# Changing a minibinder against Cmr5

The target is Cmr5, a bacterial protein associated with the CRISPR type III-B/RAMP module.

Target sequence: MINLDRIAAEASQSILNCIGTSAKRNTLQAKDLERLTANALGILQEQGLYAFFLYLLSKSGEEDEEKELEADEVASCVIMARLLSLLNQPELKHLSAAFANGWDQKPAQINKRKKELLQHVSGQISGDLRRLLMVKTLFEKALIYTRYGAKAITSSVAEGSS

Starting binder sequence: SKRLDRETFLEQLEVVLEEQDVNFSEFESIINEALDVPERAKNANDKEKKEIIKELYSLYRELKERLAKSPELKEVAVSLFSFGLAIIFSH

Structure prediction before any mutation:
């Protein structure tokens, strides 16, 4: 039996562990991750998986590797990359065959393949409704944990500075 | 080359509704309308697609309210909206 809560918690740690890492001159901050995660979670819950990816891709920046990524763009790419990578886990092979079929994307590469990612998500929506609902539930759990974790880190930093 | 498959989506949706003791025939008309509206985007420009999205959203809201008995039933409406958006942006 697959334990979705454990998998979601592990995925949230994978996202939170990106705090403080640099991509091209920008460092992921807990505050920016918290804000973007909260917004993206709301869209996922209200409008579903396709709208969720549309939102994050609108925040992920341009395909030009010479441009610096802004804070929201780093957070968006990290969220998408870690959630897609989550589906490559052996326990989720039946899900990963549908989503991670060539989509175990590193954050820096997502900007180059936005249209392809949307086309992949479209195929998944049409292919298996139960798989889609399970992926949505898994992503919701992961983002709930990520939001709370990022908030705790943000609060810790604020208290330490006073 | 994979295409959105309306027939398969409807079959799966019917199974999910029946598992929740919801009579698919009561909702068949609004569900088919929600799938028909996005098909009009085939030759639509951006302005027309925005209007089609508004129609889809209105149908989604009505379906969501009618299926509000449980969180699982609300997910059916959300999934239908996602499928409709996918049709609109697939051309």
């Amino acid at each position: 039996m697959i334990n979705l809560d454990r998998i979601a918690a592990e995925a949230s740690q994978s996202i939170l562990n990106c705090i403080g890492t640099s991509a091209k001159r920008n460092t992921l901050q807990a505050k920016d991750l918290e804000r973007l995660t909260a917004n993206a979670l709301g869209i996922l819950q209200e409008q579903g998986l396709y709208a969720f990816f549309l939102y994050l891709l609108s925040k992920s920046g341009e395909e030009d590797e010479e441009k610096e990524l802004e804070a929201d763009e780093v957070a968006s790419c990290v969220i998408m990359a870690r959630l897609l990578s989550l589906l490559n886990q052996p326990e989720l092979k039946h899900l990963s065959a549908a989503f991670a079929n060539g989509w175990d994307q590193k954050p820096a590469q997502i900007n180059k393949r936005k249209k392809e990612l949307l086309q992949h998500v479209s195929g998944q929506i049409s292919g298996d409704l139960r798989r889609l609902l399970m992926v949505k539930t898994l992503f919701e759990k992961a983002l709930i944990y990520t939001r709370y974790g990022a908030k705790a880190i943000t609060s810790s930093v604020a208290e330490g500075s006073s | 080359s994979k295409r959105l498959d309306r027939e398969t989506f409807l079959e799966q949706l019917e199974v999910v509704l029946e598992e929740q003791d919801v009579n698919f025939s009561e909702f068949e008309s609004i569900i088919n309308e929600a799938l028909d509206v996005p098909e009009r985007a085939k030759n639509a420009n951006d302005k027309e697609k925005k209007e089609i999205i508004k129609e889809l959203y209105s149908l989604y809201r009505e379906l969501k309210e009618r299926l509000a008995k449980s969180p699982e039933l609300k997910e059916v409406a959300v999934s239908l909206f996602s499928f409709g958006l996918a049709i609109i942006f697939s051309h």

Every structure and binding outcome here comes from computer models of the binder with its target, and none is measured.

## The binder's helices 2 and 4

Q: Pro38, in the binder's helix 2, makes no lasting contact with the target. What happens with alanine in its place?

A: The predicted effect is positive, and this mutant becomes the best design so far. Ala38 makes no lasting contact either, so the interface does not explain the gain. Alanine generally suits a helix better than proline and may steady the binder's fold.

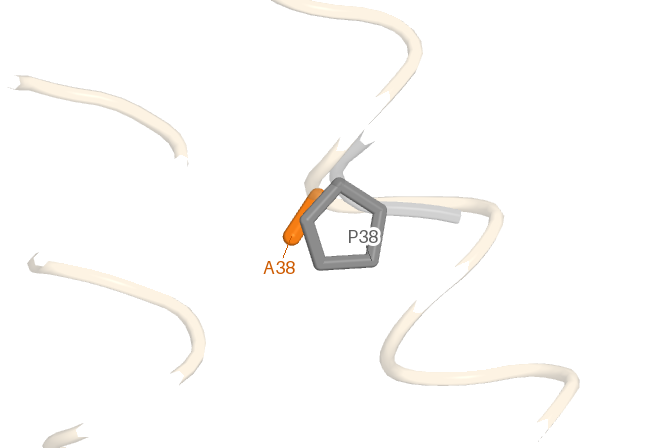
Alanine in place of Pro38, with no target residue near enough to draw; close-ups show the old side chain in gray, the new in orange and target residues in blue. In every panel, a dashed line is a polar contact in that particular model; a bond that most other predictions lack is treated as absent in the text.

Q: Binder Leu85, in helix 4, rests against the target's Tyr50 and Ala51. How does valine do in its place?

A: The modelled interaction gets much weaker, and the change is dropped. No reliable bound arrangement emerges. Valine is also hydrophobic, but it is shorter and branches near the backbone, so it probably cannot fill the same space.

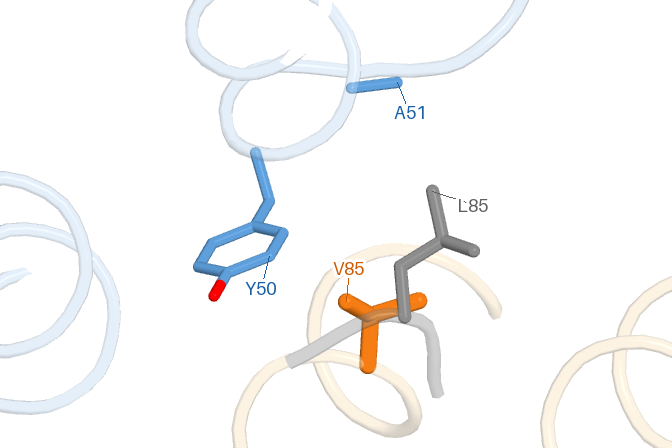
Valine in place of Leu85, with target Tyr50 and Ala51.

Q: Binder Phe81 lies against target Gln47, and binder Ala86 against target Tyr50 and Ser122. What about asparagine in place of Phe81 together with tyrosine in place of Ala86?

A: The predicted effect is strongly negative, so neither is kept. The model cannot place this mutant with confidence. Losing a broad ring at 81 could hurt, as could crowding one in at 86, and the two effects cannot be separated here.

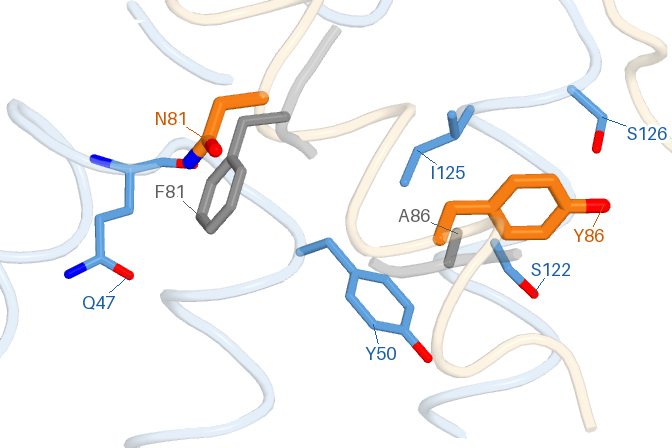
Asparagine in place of Phe81 and tyrosine in place of Ala86, with target Gln47, Tyr50 and Ser122.

Q: Ser79, in the binder's helix 4, only grazes the target's Leu129, Leu132 and Leu133. What does alanine do in its place?

A: The modelled interaction gets stronger, and Ala79 joins Ala38 in the best design so far. It grazes the same leucines. A methyl group probably suits these oily surroundings better than a hydroxyl, and alanine also favors a helix.

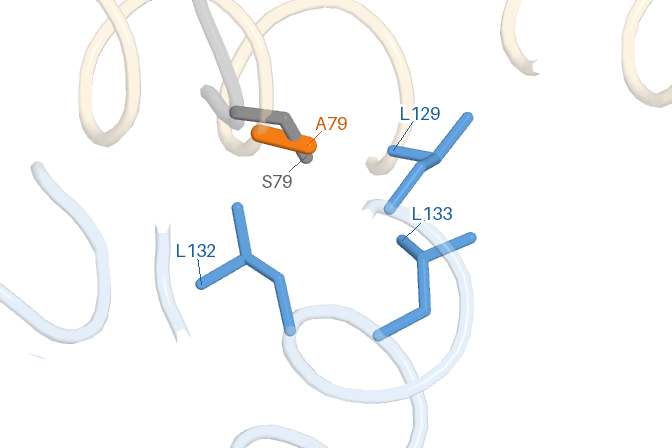
Alanine in place of Ser79, with target Leu129, Leu132 and Leu133.

Q: Binder Glu75, in helix 4, leans on target Lys136 and forms a salt bridge with it, but also sits near the like-charged target Glu140. What follows from valine in its place?

A: The predicted effect is large and negative, and Glu75 stays. The mutant has no dependable position on the target. Valine removes both the attraction and the repulsion, which suggests that the pairing with Lys136 matters more.

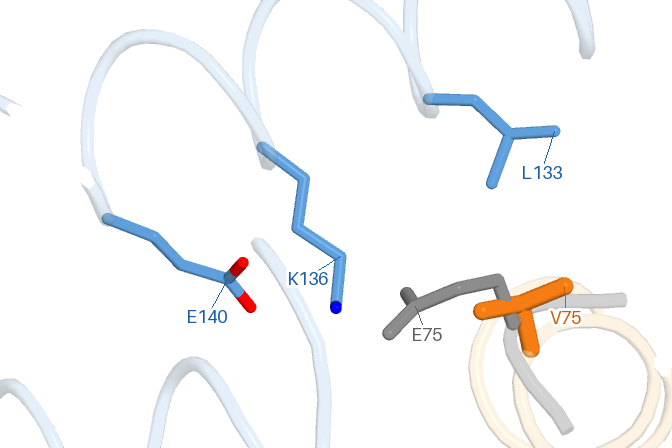
Valine in place of Glu75, with target Leu133, Lys136 and Glu140.

Q: Besides Glu75, the binder's Val78 also touches target Lys136 at this stage. What happens with lysine in place of each?

A: The modelled interaction gets far weaker, and both changes are discarded. The bound arrangement is uncertain. Lys75 might have paired with target Glu140, but the mutant gives up the salt bridge and puts positive charges beside Lys136, which likely repels them.

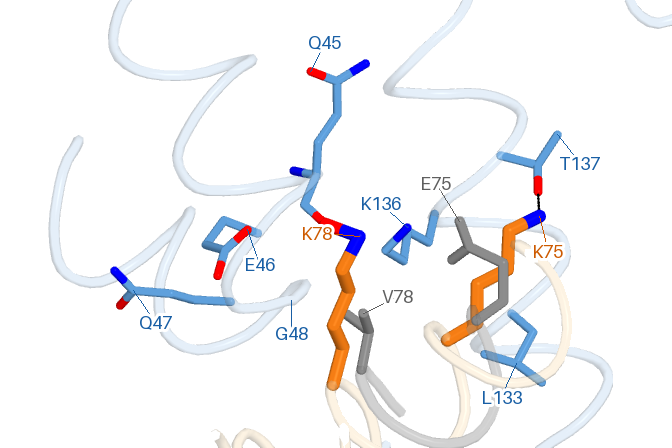
Lysines in place of Glu75 and Val78, with target residues including Gln47, Leu133 and Lys136.

## Around the target's Leu129, Gln47 and Tyr50

Q: Gln12, in the binder's helix 1, lies against target Leu129 and hydrogen-bonds to its backbone. How does valine fare in its place?

A: The predicted effect is sharply negative, so Gln12 remains. The model finds no convincing way to seat the mutant. Valine could offer the leucine a hydrophobic surface, but its side chain cannot hydrogen-bond, and that bond probably helps anchor helix 1.

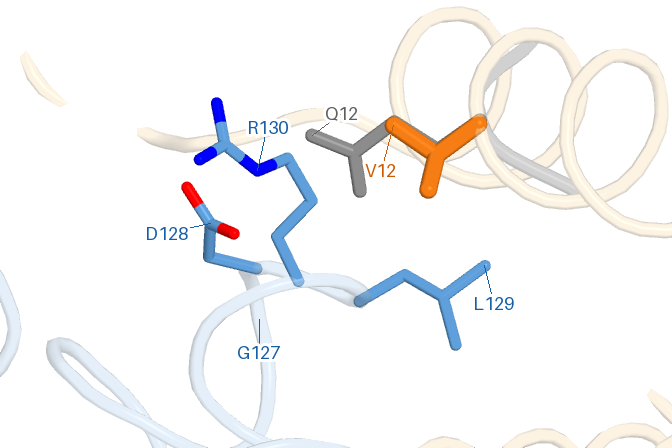
Valine in place of Gln12, laid onto the earlier design's pose, with target Gly127, Asp128, Leu129 and Arg130.

Q: What happens with glycine in place of binder Phe81, the residue that covers target Gln47?

A: The modelled interaction gets much weaker, and the change is set aside. Gly81 has no lasting target contact, and binder Arg61 loses a salt bridge with target Glu46. Binder Phe9 now reaches target Leu132, and binder Lys64 and Ser82 gain hydrogen bonds to the target's backbone, but these do not compensate. The ring's packing is probably missed, and glycine may also loosen the helix.

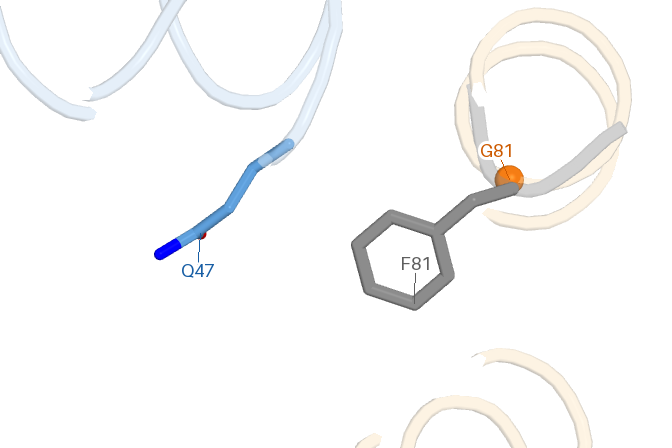
Glycine in place of Phe81, with target Gln47.

Q: Binder Ala79 skims the target's Leu129, Leu132 and Leu133, while binder Ser82 hydrogen-bonds to the backbone of target Leu49. What about glycine in place of Ala79 and glutamate in place of Ser82?

A: Together they have a large negative predicted effect, and neither is retained. No trustworthy complex results. Glycine may destabilize helix 4, or glutamate may be too large and charged for a spot so close to the target's backbone.

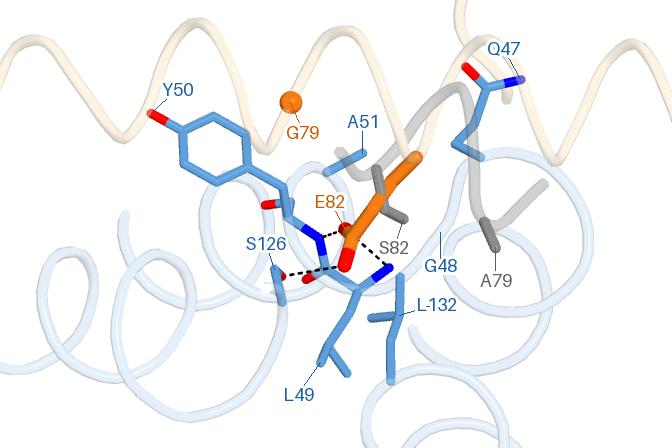
Glycine in place of Ala79 and glutamate in place of Ser82, with target Leu49, Tyr50 and Leu132.

Q: Val16, in the binder's helix 1, touches target Leu129, and binder Ala86 touches target Tyr50 and Ser122. What comes of phenylalanine in place of Val16 and tryptophan in place of Ala86?

A: The modelled interaction gets far weaker, and the pair is dropped. Phe16 touches target Leu133 as well as Leu129. Trp86 touches and hydrogen-bonds to Ser122 but leaves Tyr50, and binder Ser82 loses its bond to target Leu49. The bulky rings may disturb the fit despite their new contacts, though neither can be singled out.

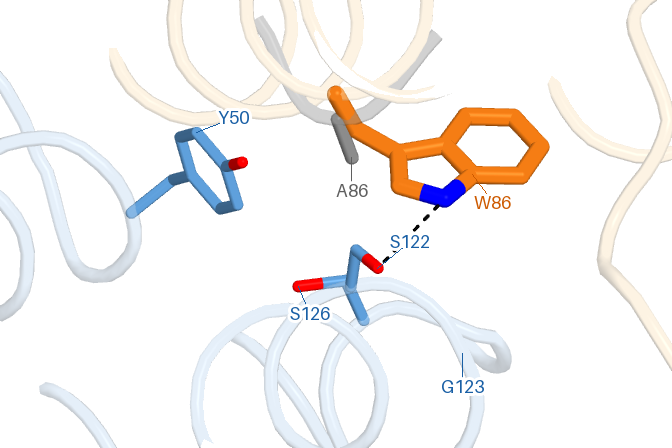
Tryptophan in place of Ala86, with target Tyr50, Ser122, Gly123 and Ser126.

## Around the target's Glu46, Ser122 and Leu129

Q: Lys64, in the binder's helix 3, forms a salt bridge with target Glu46, and binder Ala86 sits against target Tyr50 and Ser122. What about arginine in place of Lys64 and glutamine in place of Ala86?

A: The predicted effect is positive, and both changes enter the best design so far. Arg64 keeps the salt bridge. Gln86 keeps alanine's contacts and adds a hydrogen bond to target Ser126. Elsewhere, binder Leu4 settles against target Gly127 and Asp128, binder Ser82 shifts its bond from the backbone of target Leu49 to that of Tyr50, and binder Val78 leaves target Lys136. The added bond is a plausible reason for the gain, but arginine may contribute too.

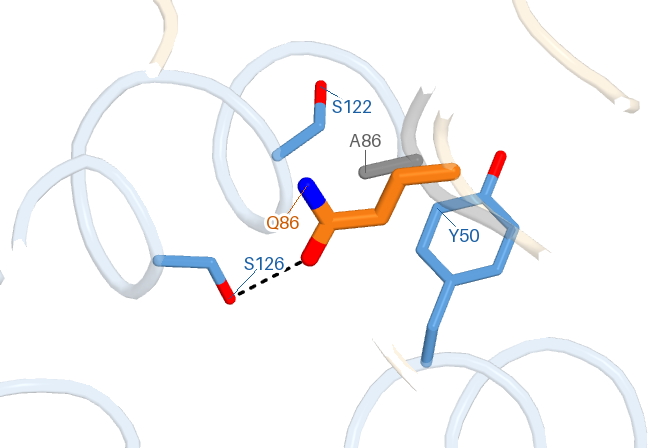
Glutamine in place of Ala86, with target Tyr50, Ser122 and Ser126.

Q: Binder Gln86 now touches target Tyr50 and Ser122 and bonds to Ser126. What does tryptophan alone do in its place?

A: The modelled interaction gets much weaker, so Gln86 stays. Trp86 touches Ser122 and hydrogen-bonds to its backbone, and binder Val78 returns to target Lys136, but position 86 loses Tyr50 and Ser126. The site seems to accommodate a small or slender side chain better than a large ring, which fits the earlier tyrosine and tryptophan mutants.

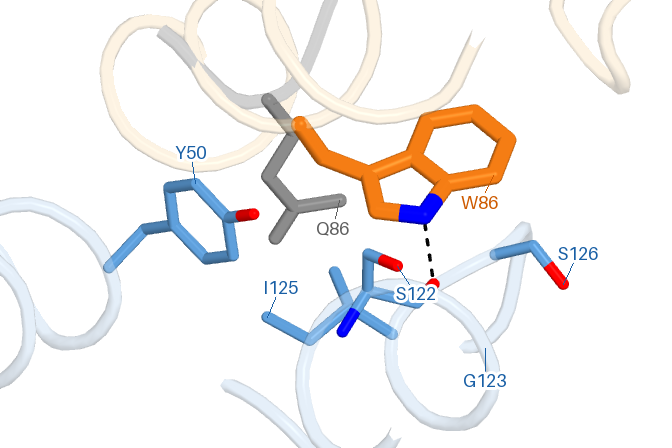
Tryptophan in place of Gln86, with target Tyr50, Ser122 and Ser126.

Q: Phe9, in the binder's helix 1, only brushes target Leu129. What is the effect of histidine in its place?

A: The predicted effect is strongly negative, and Phe9 is kept. His9 brushes Leu129 too, and binder Val78 regains target Lys136, but binder Leu4 loses target Asp128 and binder Gln86 loses its bond to target Ser126. These indirect losses suggest that phenylalanine supports the binder's shape in a way the more polar ring cannot.

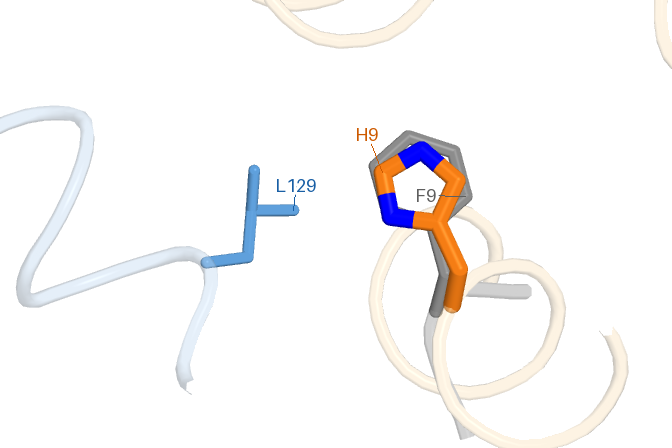
Histidine in place of Phe9, with target Leu129.

Q: Binder Ser82 hydrogen-bonds to the backbone of target Tyr50. What if threonine in place of Ser82 accompanies histidine in place of Phe9, at the edge of target Leu129?

A: The modelled interaction again gets far weaker, and neither change is adopted. This time the binder's placement is unreliable. Threonine's extra methyl group may crowd the target's backbone, but His9 is already harmful alone, so threonine's share is unclear.

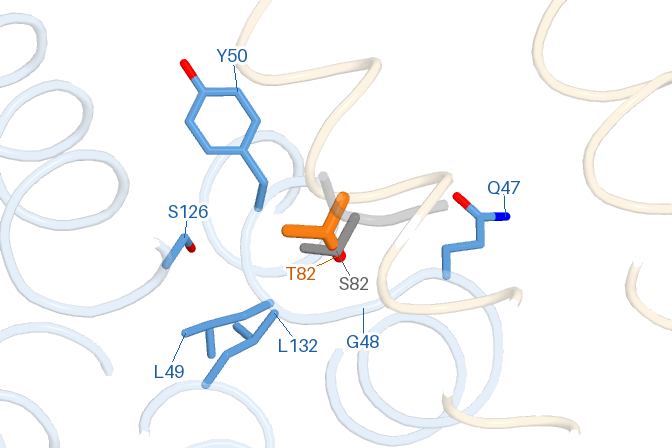
Threonine in place of Ser82, with target Gly48, Leu49 and Tyr50.

## A binder loop and the contacts of helices 1 and 4

Q: Asn45 sits in a binder loop, with no lasting target contact. What happens with serine in its place?

A: The predicted effect is about neutral, and the change is not carried forward. Ser45 also stays clear of the target, and the loop probably accepts either small polar residue.

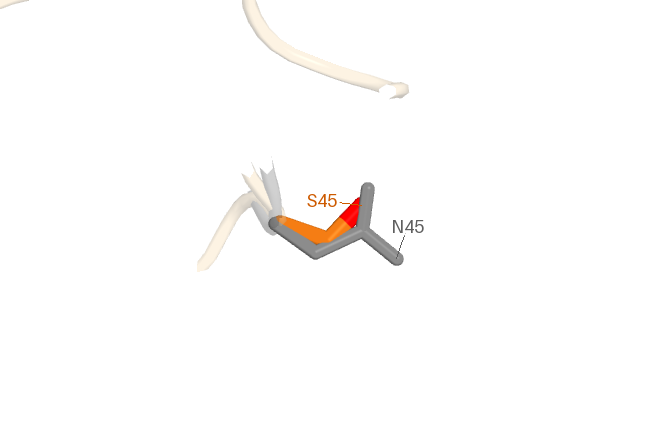
Serine in place of Asn45, with no target residue near enough to draw.

Q: Binder Val16 meets target Leu129, and binder Leu85 meets target Tyr50 and Ala51. What about leucine in place of Val16 and glutamate in place of Leu85?

A: The modelled interaction gets much weaker, and both are left out. Leu16 still meets Leu129, while Glu85 keeps Ala51 but loses Tyr50. Binder Phe9 and Val78 gain contact with target Leu129 and Lys136, respectively. A charge on this hydrophobic patch is a likely cause, although Leu16 may share the blame.

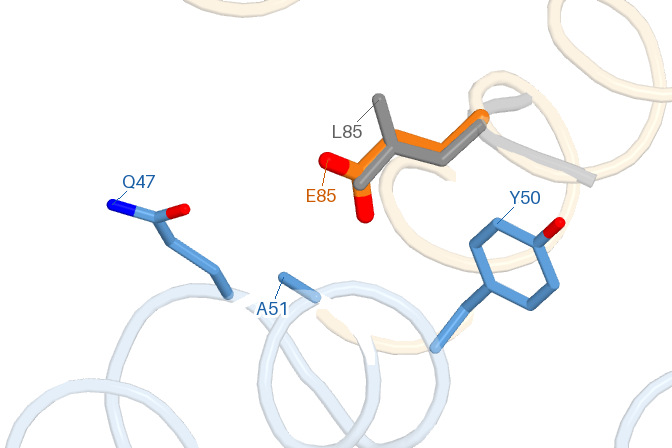
Glutamate in place of Leu85, with target Gln47, Tyr50 and Ala51.

Q: With binder Val16 against target Leu129 and binder Phe81 against target Gln47, how do histidine in place of Val16 and methionine in place of Phe81 fare?

A: The predicted effect is large and negative, so the original residues stay. Each new residue keeps its predecessor's partner, and binder Val78 touches target Lys136 again, so the contacts do not explain the drop. Histidine may be too polar for Leu129, or methionine a poor substitute for a flat ring.

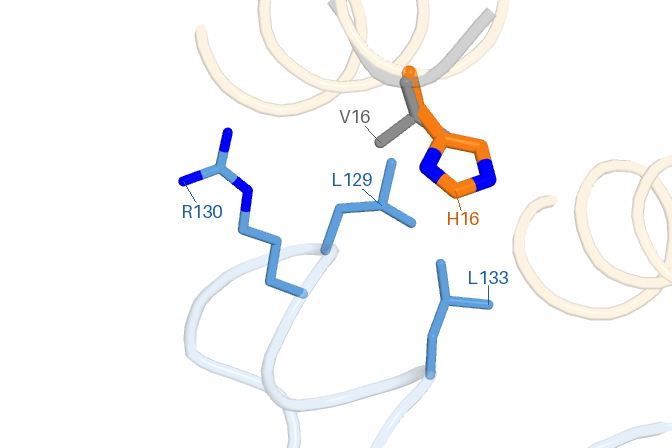
Histidine in place of Val16, with target Leu129, Arg130 and Leu133.

Q: Ser90, at the end of the binder's helix 4, has no lasting target contact. What does leucine do in its place?

A: The modelled interaction stays about the same, and Ser90 is retained. Leu90 does reach target Tyr50, but a contact at the rim may add little when other binder residues already cover that ring.

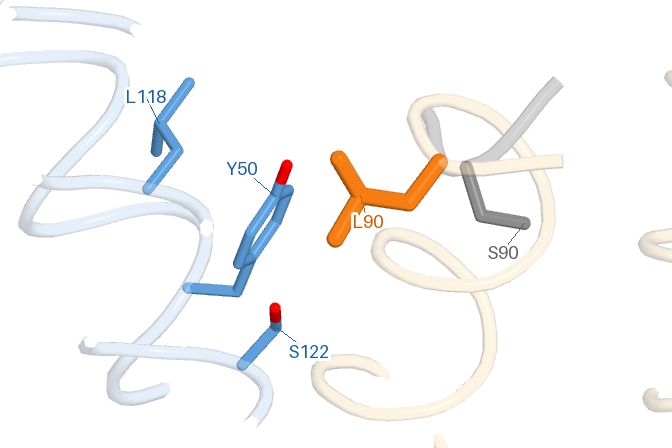
Leucine in place of Ser90, with target Tyr50, Leu118 and Ser122.

## What Cmr5 wants from a binder

The best design overall has alanine in place of Pro38 and of Ser79, arginine in place of Lys64 and glutamine in place of Ala86. Its modelled interaction is much stronger than that of the starting binder, and its interface is predicted with confidence.

Final binder sequence: SKRLDRETFLEQLEVVLEEQDVNFSEFESIINEALDVAERAKNANDKEKKEIIKELYSLYRELRERLAKSPELKEVAVALFSFGLQIIFSH

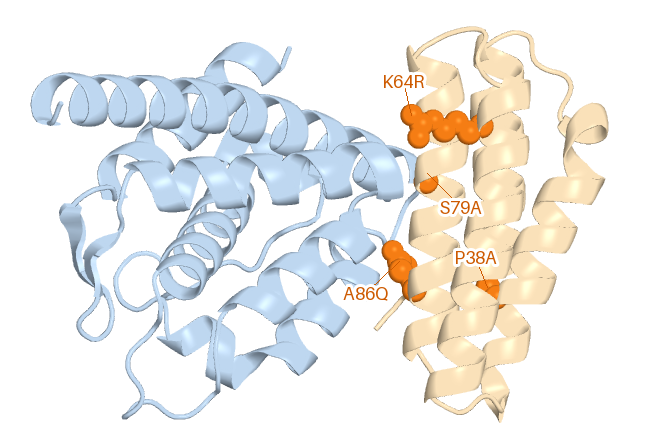
The final complex, with the target in pale blue, the binder in pale orange and the side chains that differ from the start as orange spheres.

Along the binder's helix 4, the predictions favor an aromatic ring at 81 against target Gln47, and leucine at 85 against target Tyr50 and Ala51. Binder Phe89 extends this packing to target Leu54, though it is never varied. Alanine suits 79, serine at 82 bonds to the target's backbone, and a slender glutamine at 86 reaches target Ser126.

In helix 1, they favor glutamine at 12, bonding to target Asp128 and the backbone of Leu129, with hydrophobic residues at 9, 13 and 16 around that leucine. Position 13 is untested, and 16 is changed only in pairs. Opposite charges complete the modelled interface: binder Glu19 with target Arg130, binder Arg64 with target Glu46, and binder Glu75 with target Lys136.

The predictions argue against large rings at 86, a shorter or charged residue at 85, glycine at 81, histidine at 9, and giving up the hydrogen bonding at 12 or the negative charge at 75. They favor a close fit and helix-friendly residues over simply adding contacts.